# Shaping a minibinder for an EthD domain protein

The target is an EthD domain-containing protein from Edwardsiella.

Target sequence: MGEIDPAQPPIRLITLKNNIIPTPAPLPPRLKRVSFIQRRPEMSPERFRHEWWDIHGDYLRRFQGVRGYQQSLILGRSVAGRPCAYDEVAIDGIVELYFDDLAALEADFASEAGQRAQRHAHSFLQAVSTYLVEQERIIP

Starting binder: MRVYRNIEGERVRLEIDDDGGAYIFFPDGEVYKILDPPPDMSDEELLEILAEIAEIILRERRRQ

All structures here are computed, so every effect on binding is a prediction rather than a measurement.

## The helix and the pairing strand

The first design makes the replacement I53G in the binder's helix, where isoleucine rests against target Y131 and V133. Here I53G sharply lowers predicted binding. No reliable bound arrangement emerges, probably because glycine removes the nonpolar contact and loosens the helix. The starting sequence remains the baseline, the best design so far.

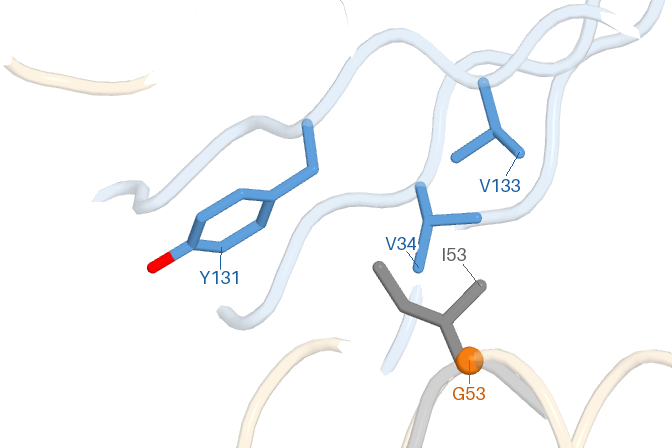
I53G laid onto the earlier pose near target V34, Y131 and V133, with the old side chain gray, the new residue orange and target residues blue. In every panel, a dashed line is a polar contact in that particular model; the text goes by what most predictions agree on, which may be fewer bonds.

Next come Y32F, on the binder strand that pairs with the target, and I49L, in the helix. Y32 touches target V133 and Q135, while I49 meets target Y131. The predicted result is a large loss relative to the baseline. The binder's placement becomes uncertain; the missing hydroxyl, the altered branching or both could be responsible.

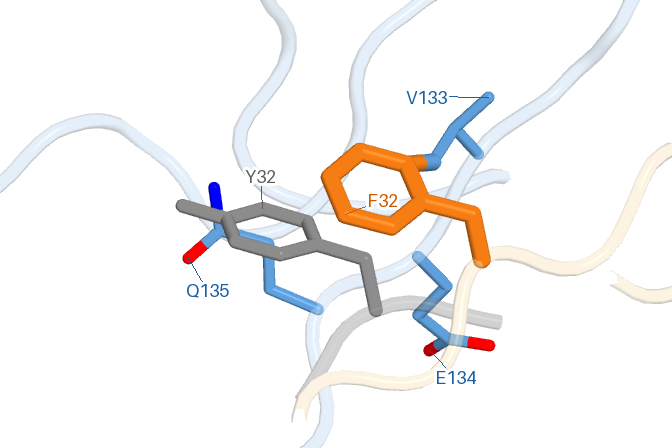
Y32F beside target V133, E134 and Q135.

R59I and E60M replace two charged helix residues. R59 grazes target L13 and T15, and E60 forms a salt bridge with target K17. Modeled binding deteriorates badly, with no dependable complex. Losing the salt bridge may contribute, but this design cannot separate the two replacements.

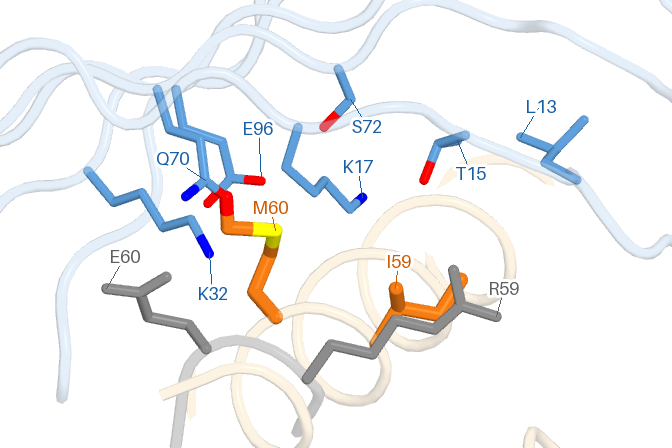
R59I and E60M among target L13, T15, K17, K32, Q70, S72 and E96.

## The loop and the helix face

D36N changes a residue in the loop after the pairing strand that has no consistent target contact. Here D36N greatly raises predicted binding and enters the baseline. The asparagine hydrogen-bonds to the backbone of target T130 and L132 and nestles against Y131 and L132. Its neutral amide can donate hydrogen bonds, which aspartate's carboxylate cannot, and that likely suits this stretch of backbone.

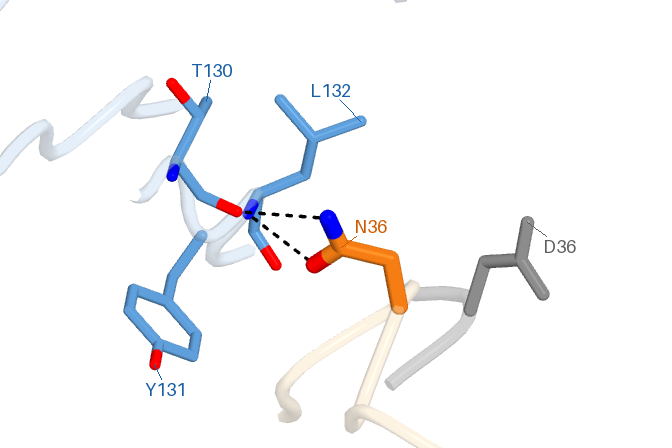
D36N beside target T130, Y131 and L132.

I56K alters a helix position that sits against target F36, I94 and E96. The computed result falls far below the new baseline, and the binder finds no convincing placement. Although E96 offers an opposite charge, burying lysine beside the nonpolar F36 and I94 probably costs too much.

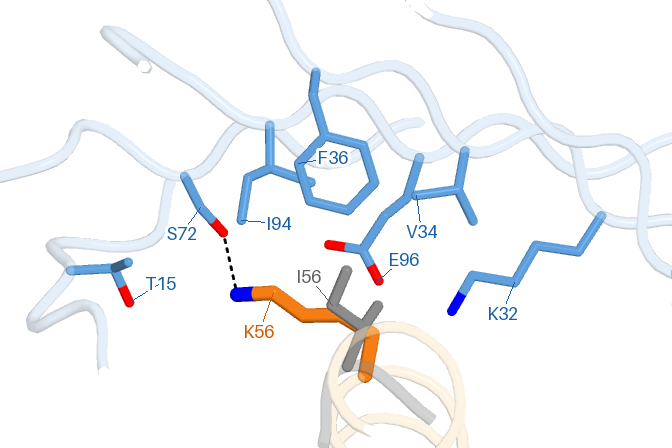
I56K among target T15, K32, V34, F36, S72, I94 and E96.

P38E replaces a loop proline that leans on target Y131. Predicted binding deteriorates steeply. Glutamate makes no lasting contact, suggesting that the proline ring matters for covering the tyrosine, holding the loop's shape or both.

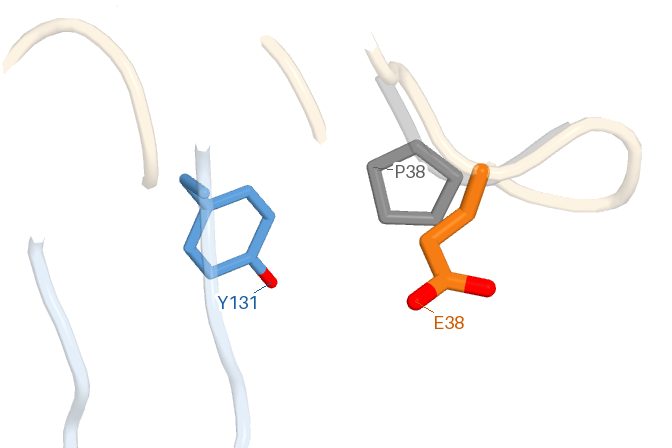
P38E beside target Y131.

In the baseline, binder E60 pairs with target K17, hydrogen-bonds to T23 and lies near the similarly charged E96. Here the single replacement E60L strongly lowers expected binding, leaving no trustworthy complex. Leucine would relieve any repulsion from E96, but giving up both polar interactions apparently outweighs that.

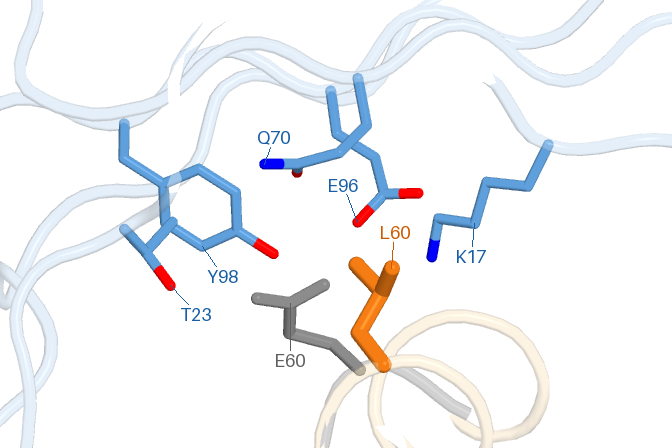
E60L laid onto the earlier pose near target K17, T23, Q70, E96 and Y98.

The next design combines R5K and N36D. R5, on the binder's first strand, brushes target Q8, P9 and P10, while N36 holds the backbone of target T130 and L132. The prediction is a large loss against the baseline. Binder K5 only grazes Q8, and D36 loses the asparagine's contacts. Since D36N helped on its own, its reversal is the likely cause.

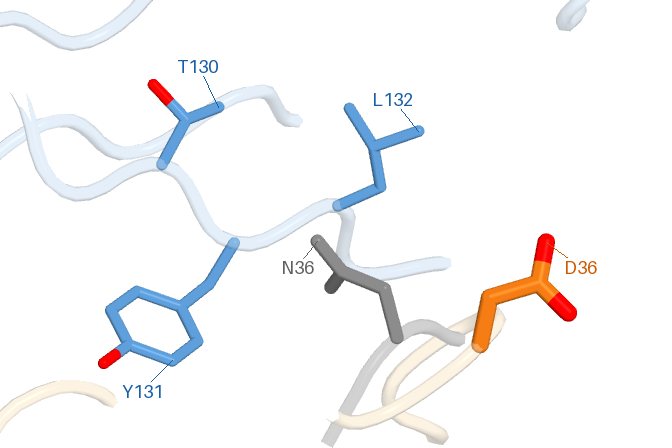
N36D beside target T130, Y131 and L132.

L35F arrives with E60R. Loop residue L35 shares a backbone hydrogen bond with target L132 and lies against L132 and E134; E60 engages target K17 and T23. Modeled binding deteriorates severely, and the bound arrangement is uncertain. Arginine may repel K17, or phenylalanine may crowd the strand pairing. The baseline still carries only D36N.

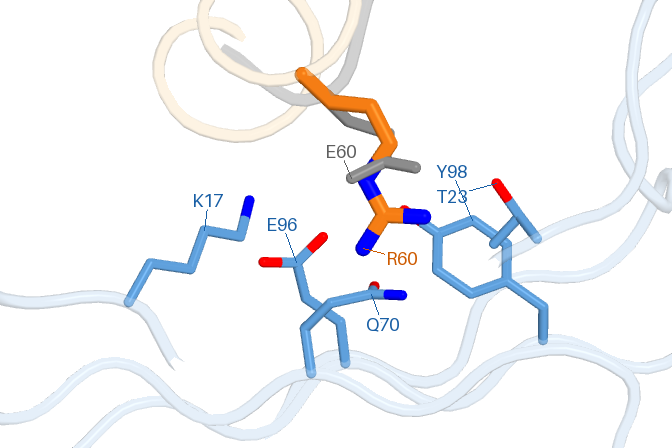
E60R laid onto the earlier pose near target K17, T23, Q70, E96 and Y98.

## The middle of the helix

E48D shortens a side chain touching target P10, while I56L reshapes the one against target F36, I94 and E96. Here the pair raises predicted binding, and both join the baseline. D48 has no stable contact, and L56 meets target V34 and E96. Elsewhere, binder I53 reaches target V34, binder Q64 bonds to the backbone of target P24, and binder E60 is no longer close to target E96. A subtle reseating of the helix may explain the gain, though neither replacement can be credited alone.

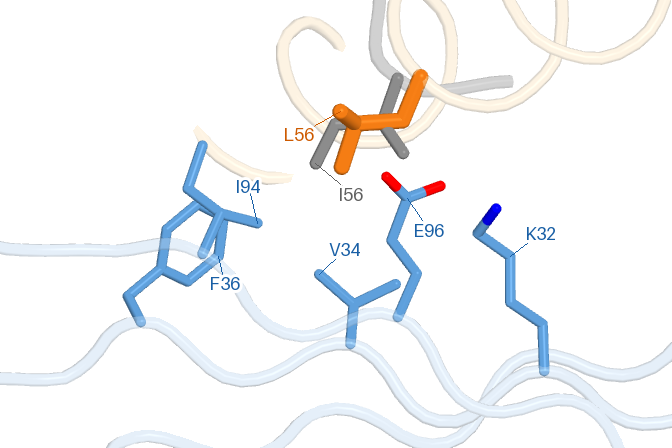
I56L among target K32, V34, F36, I94 and E96.

E52M replaces a glutamate that only skims target I11, L13 and F36. The computed result is a gain over the baseline, so M52 is kept. Methionine settles against F36, and its flexible, uncharged side chain plausibly suits this nonpolar patch better. Binder D48, I49 and L56 gain contacts with target I11, F36 and I94, respectively. The recent contacts with target V34 from I53 and with target P24 from Q64 disappear, as does one between binder R63 and target N19.

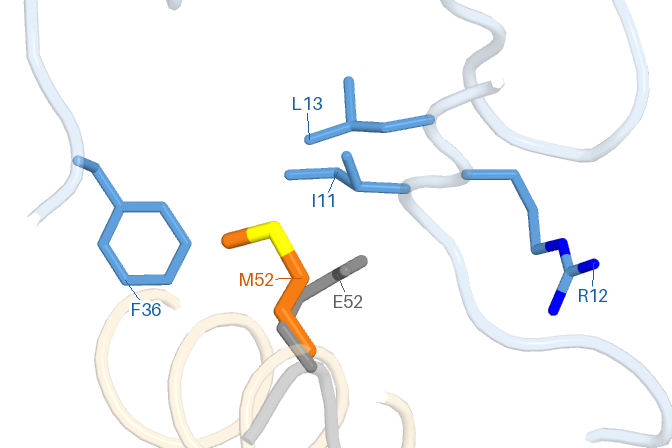
E52M among target I11, R12, L13 and F36.

## The first strand and the tail

I7L changes a first-strand residue with no regular target contact. Predicted binding remains comparable, and the baseline stands. Leucine also stays out of steady contact, which probably explains the indifference, although binder R63 stops resting on target K17.

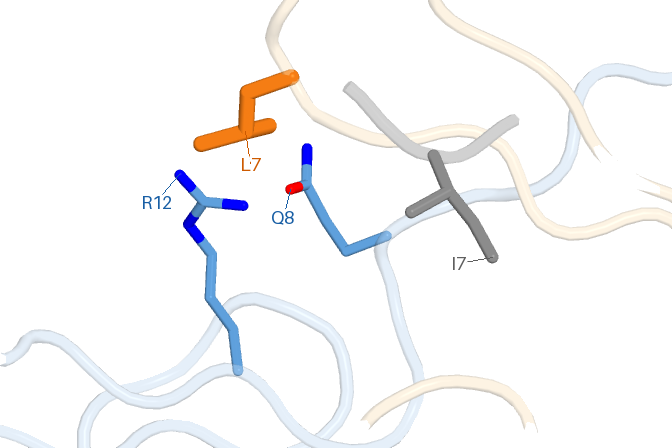
I7L near target Q8 and R12, with the old binder laid onto the new pose.

Y4I and R5K sit on the same strand, where Y4 grazes target D5 and R5 now rests on target P10. Here the pair keeps modeled binding steady and is not adopted. The isoleucine touches target E3, and the lysine preserves the P10 contact. These peripheral positions seem tolerant, which also supports blaming N36D for the earlier loss.

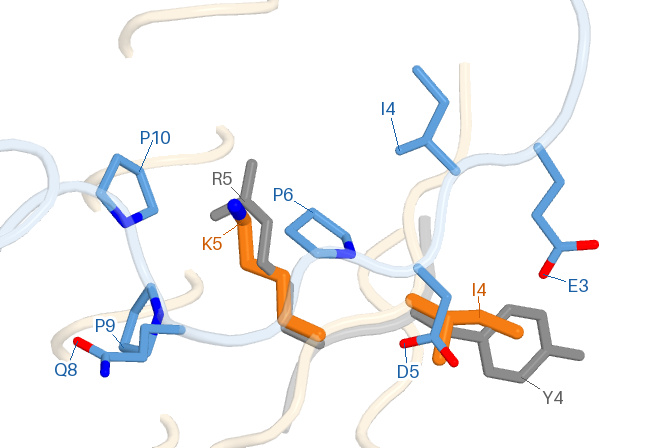
Y4I and R5K near target E3, I4, D5, P6, Q8, P9 and P10.

Q64F replaces the binder's terminal residue, which hydrogen-bonds to target T23. The predicted result is parity with the baseline, so glutamine stays. Phenylalanine lies against target T23, P24 and A25, while binder R63 loses both its contact and its like-charge proximity with target K17. The new packing may simply offset the lost hydrogen bond.

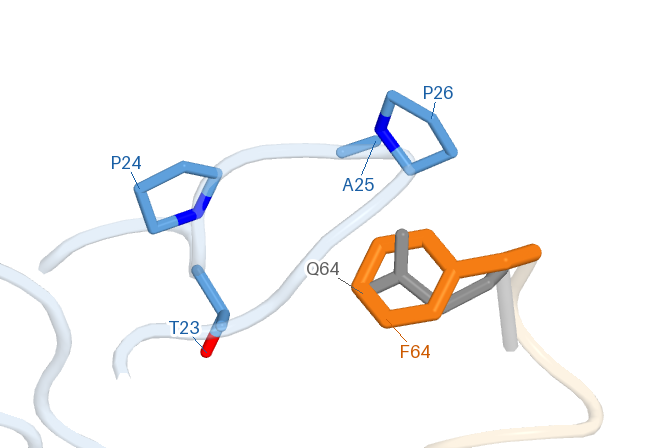
Q64F beside target T23, P24, A25 and P26.

Q64R replaces that same partner of target T23 with a longer, charged side chain. Expected binding remains comparable, leaving the baseline unchanged. Arginine keeps the T23 bond, adds bonds to the backbone of target P24 and P26, and touches L27. The contacts do not explain why this brings no gain.

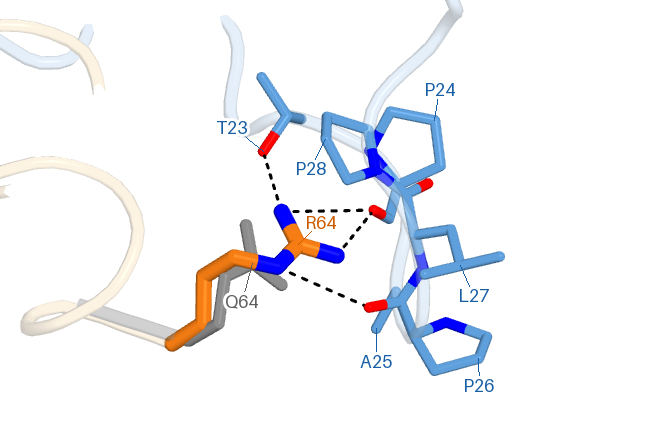
Q64R beside target T23, P24, A25, P26, L27 and P28.

Y4Q revisits the binder tyrosine that brushes target D5. Here Y4Q keeps predicted binding steady and is not carried forward. Glutamine makes only glancing contact with target E3, I4, D5 and P6, so this position probably contributes little.

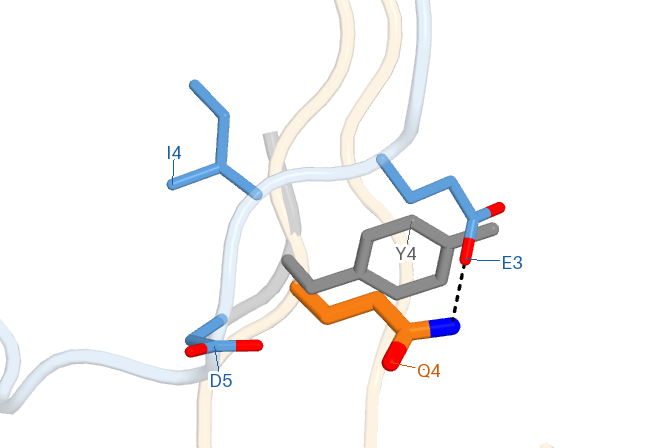
Y4Q near target E3, I4 and D5.

## What this target wants

The best design overall carries D36N, E48D, E52M and I56L. Its interface is modeled with confidence, and it is predicted to bind far better than the start.

Final binder: MRVYRNIEGERVRLEIDDDGGAYIFFPDGEVYKILNPPPDMSDEELLDILAMIAELILRERRRQ

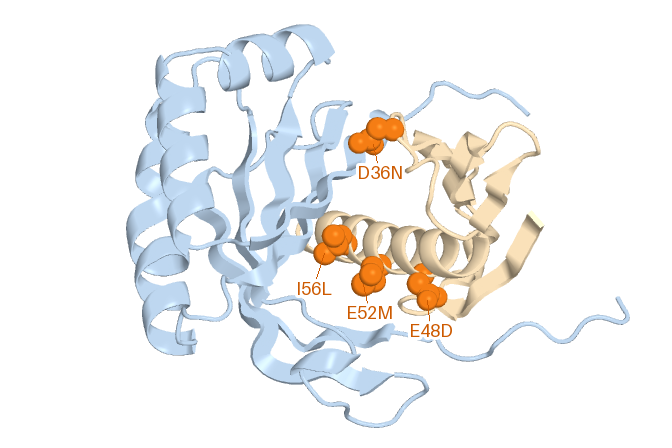
The whole final complex, with the target pale blue, the binder pale orange and side chains that differ from the start as orange spheres.

The predictions favor a binder that pairs with the target's strand, using the backbones of V31, K33 and L35 to bond to target E136, E134 and L132. In the adjoining loop, they favor a neutral hydrogen-bond donor, asparagine, at binder position 36 and proline at 38 against target Y131.

Along the binder's helix, they favor nonpolar side chains: I49, M52, I53 and L56 together cover target F36, I94, Y131 and V133. Glutamate is the best residue tried at position 60, where it retains a hydrogen bond to target T23 in the final model, though not the earlier salt bridge.

The modeled losses argue against aspartate at binder position 36, glutamate at 38, glycine at 53, lysine at 56 and leucine at 60. Y32F with I49L, R59I with E60M, and L35F with E60R are disfavored as pairs. Positions 4, 5, 7 and 64 tolerate the replacements tried, but extra contacts at these edges bring no predicted advantage.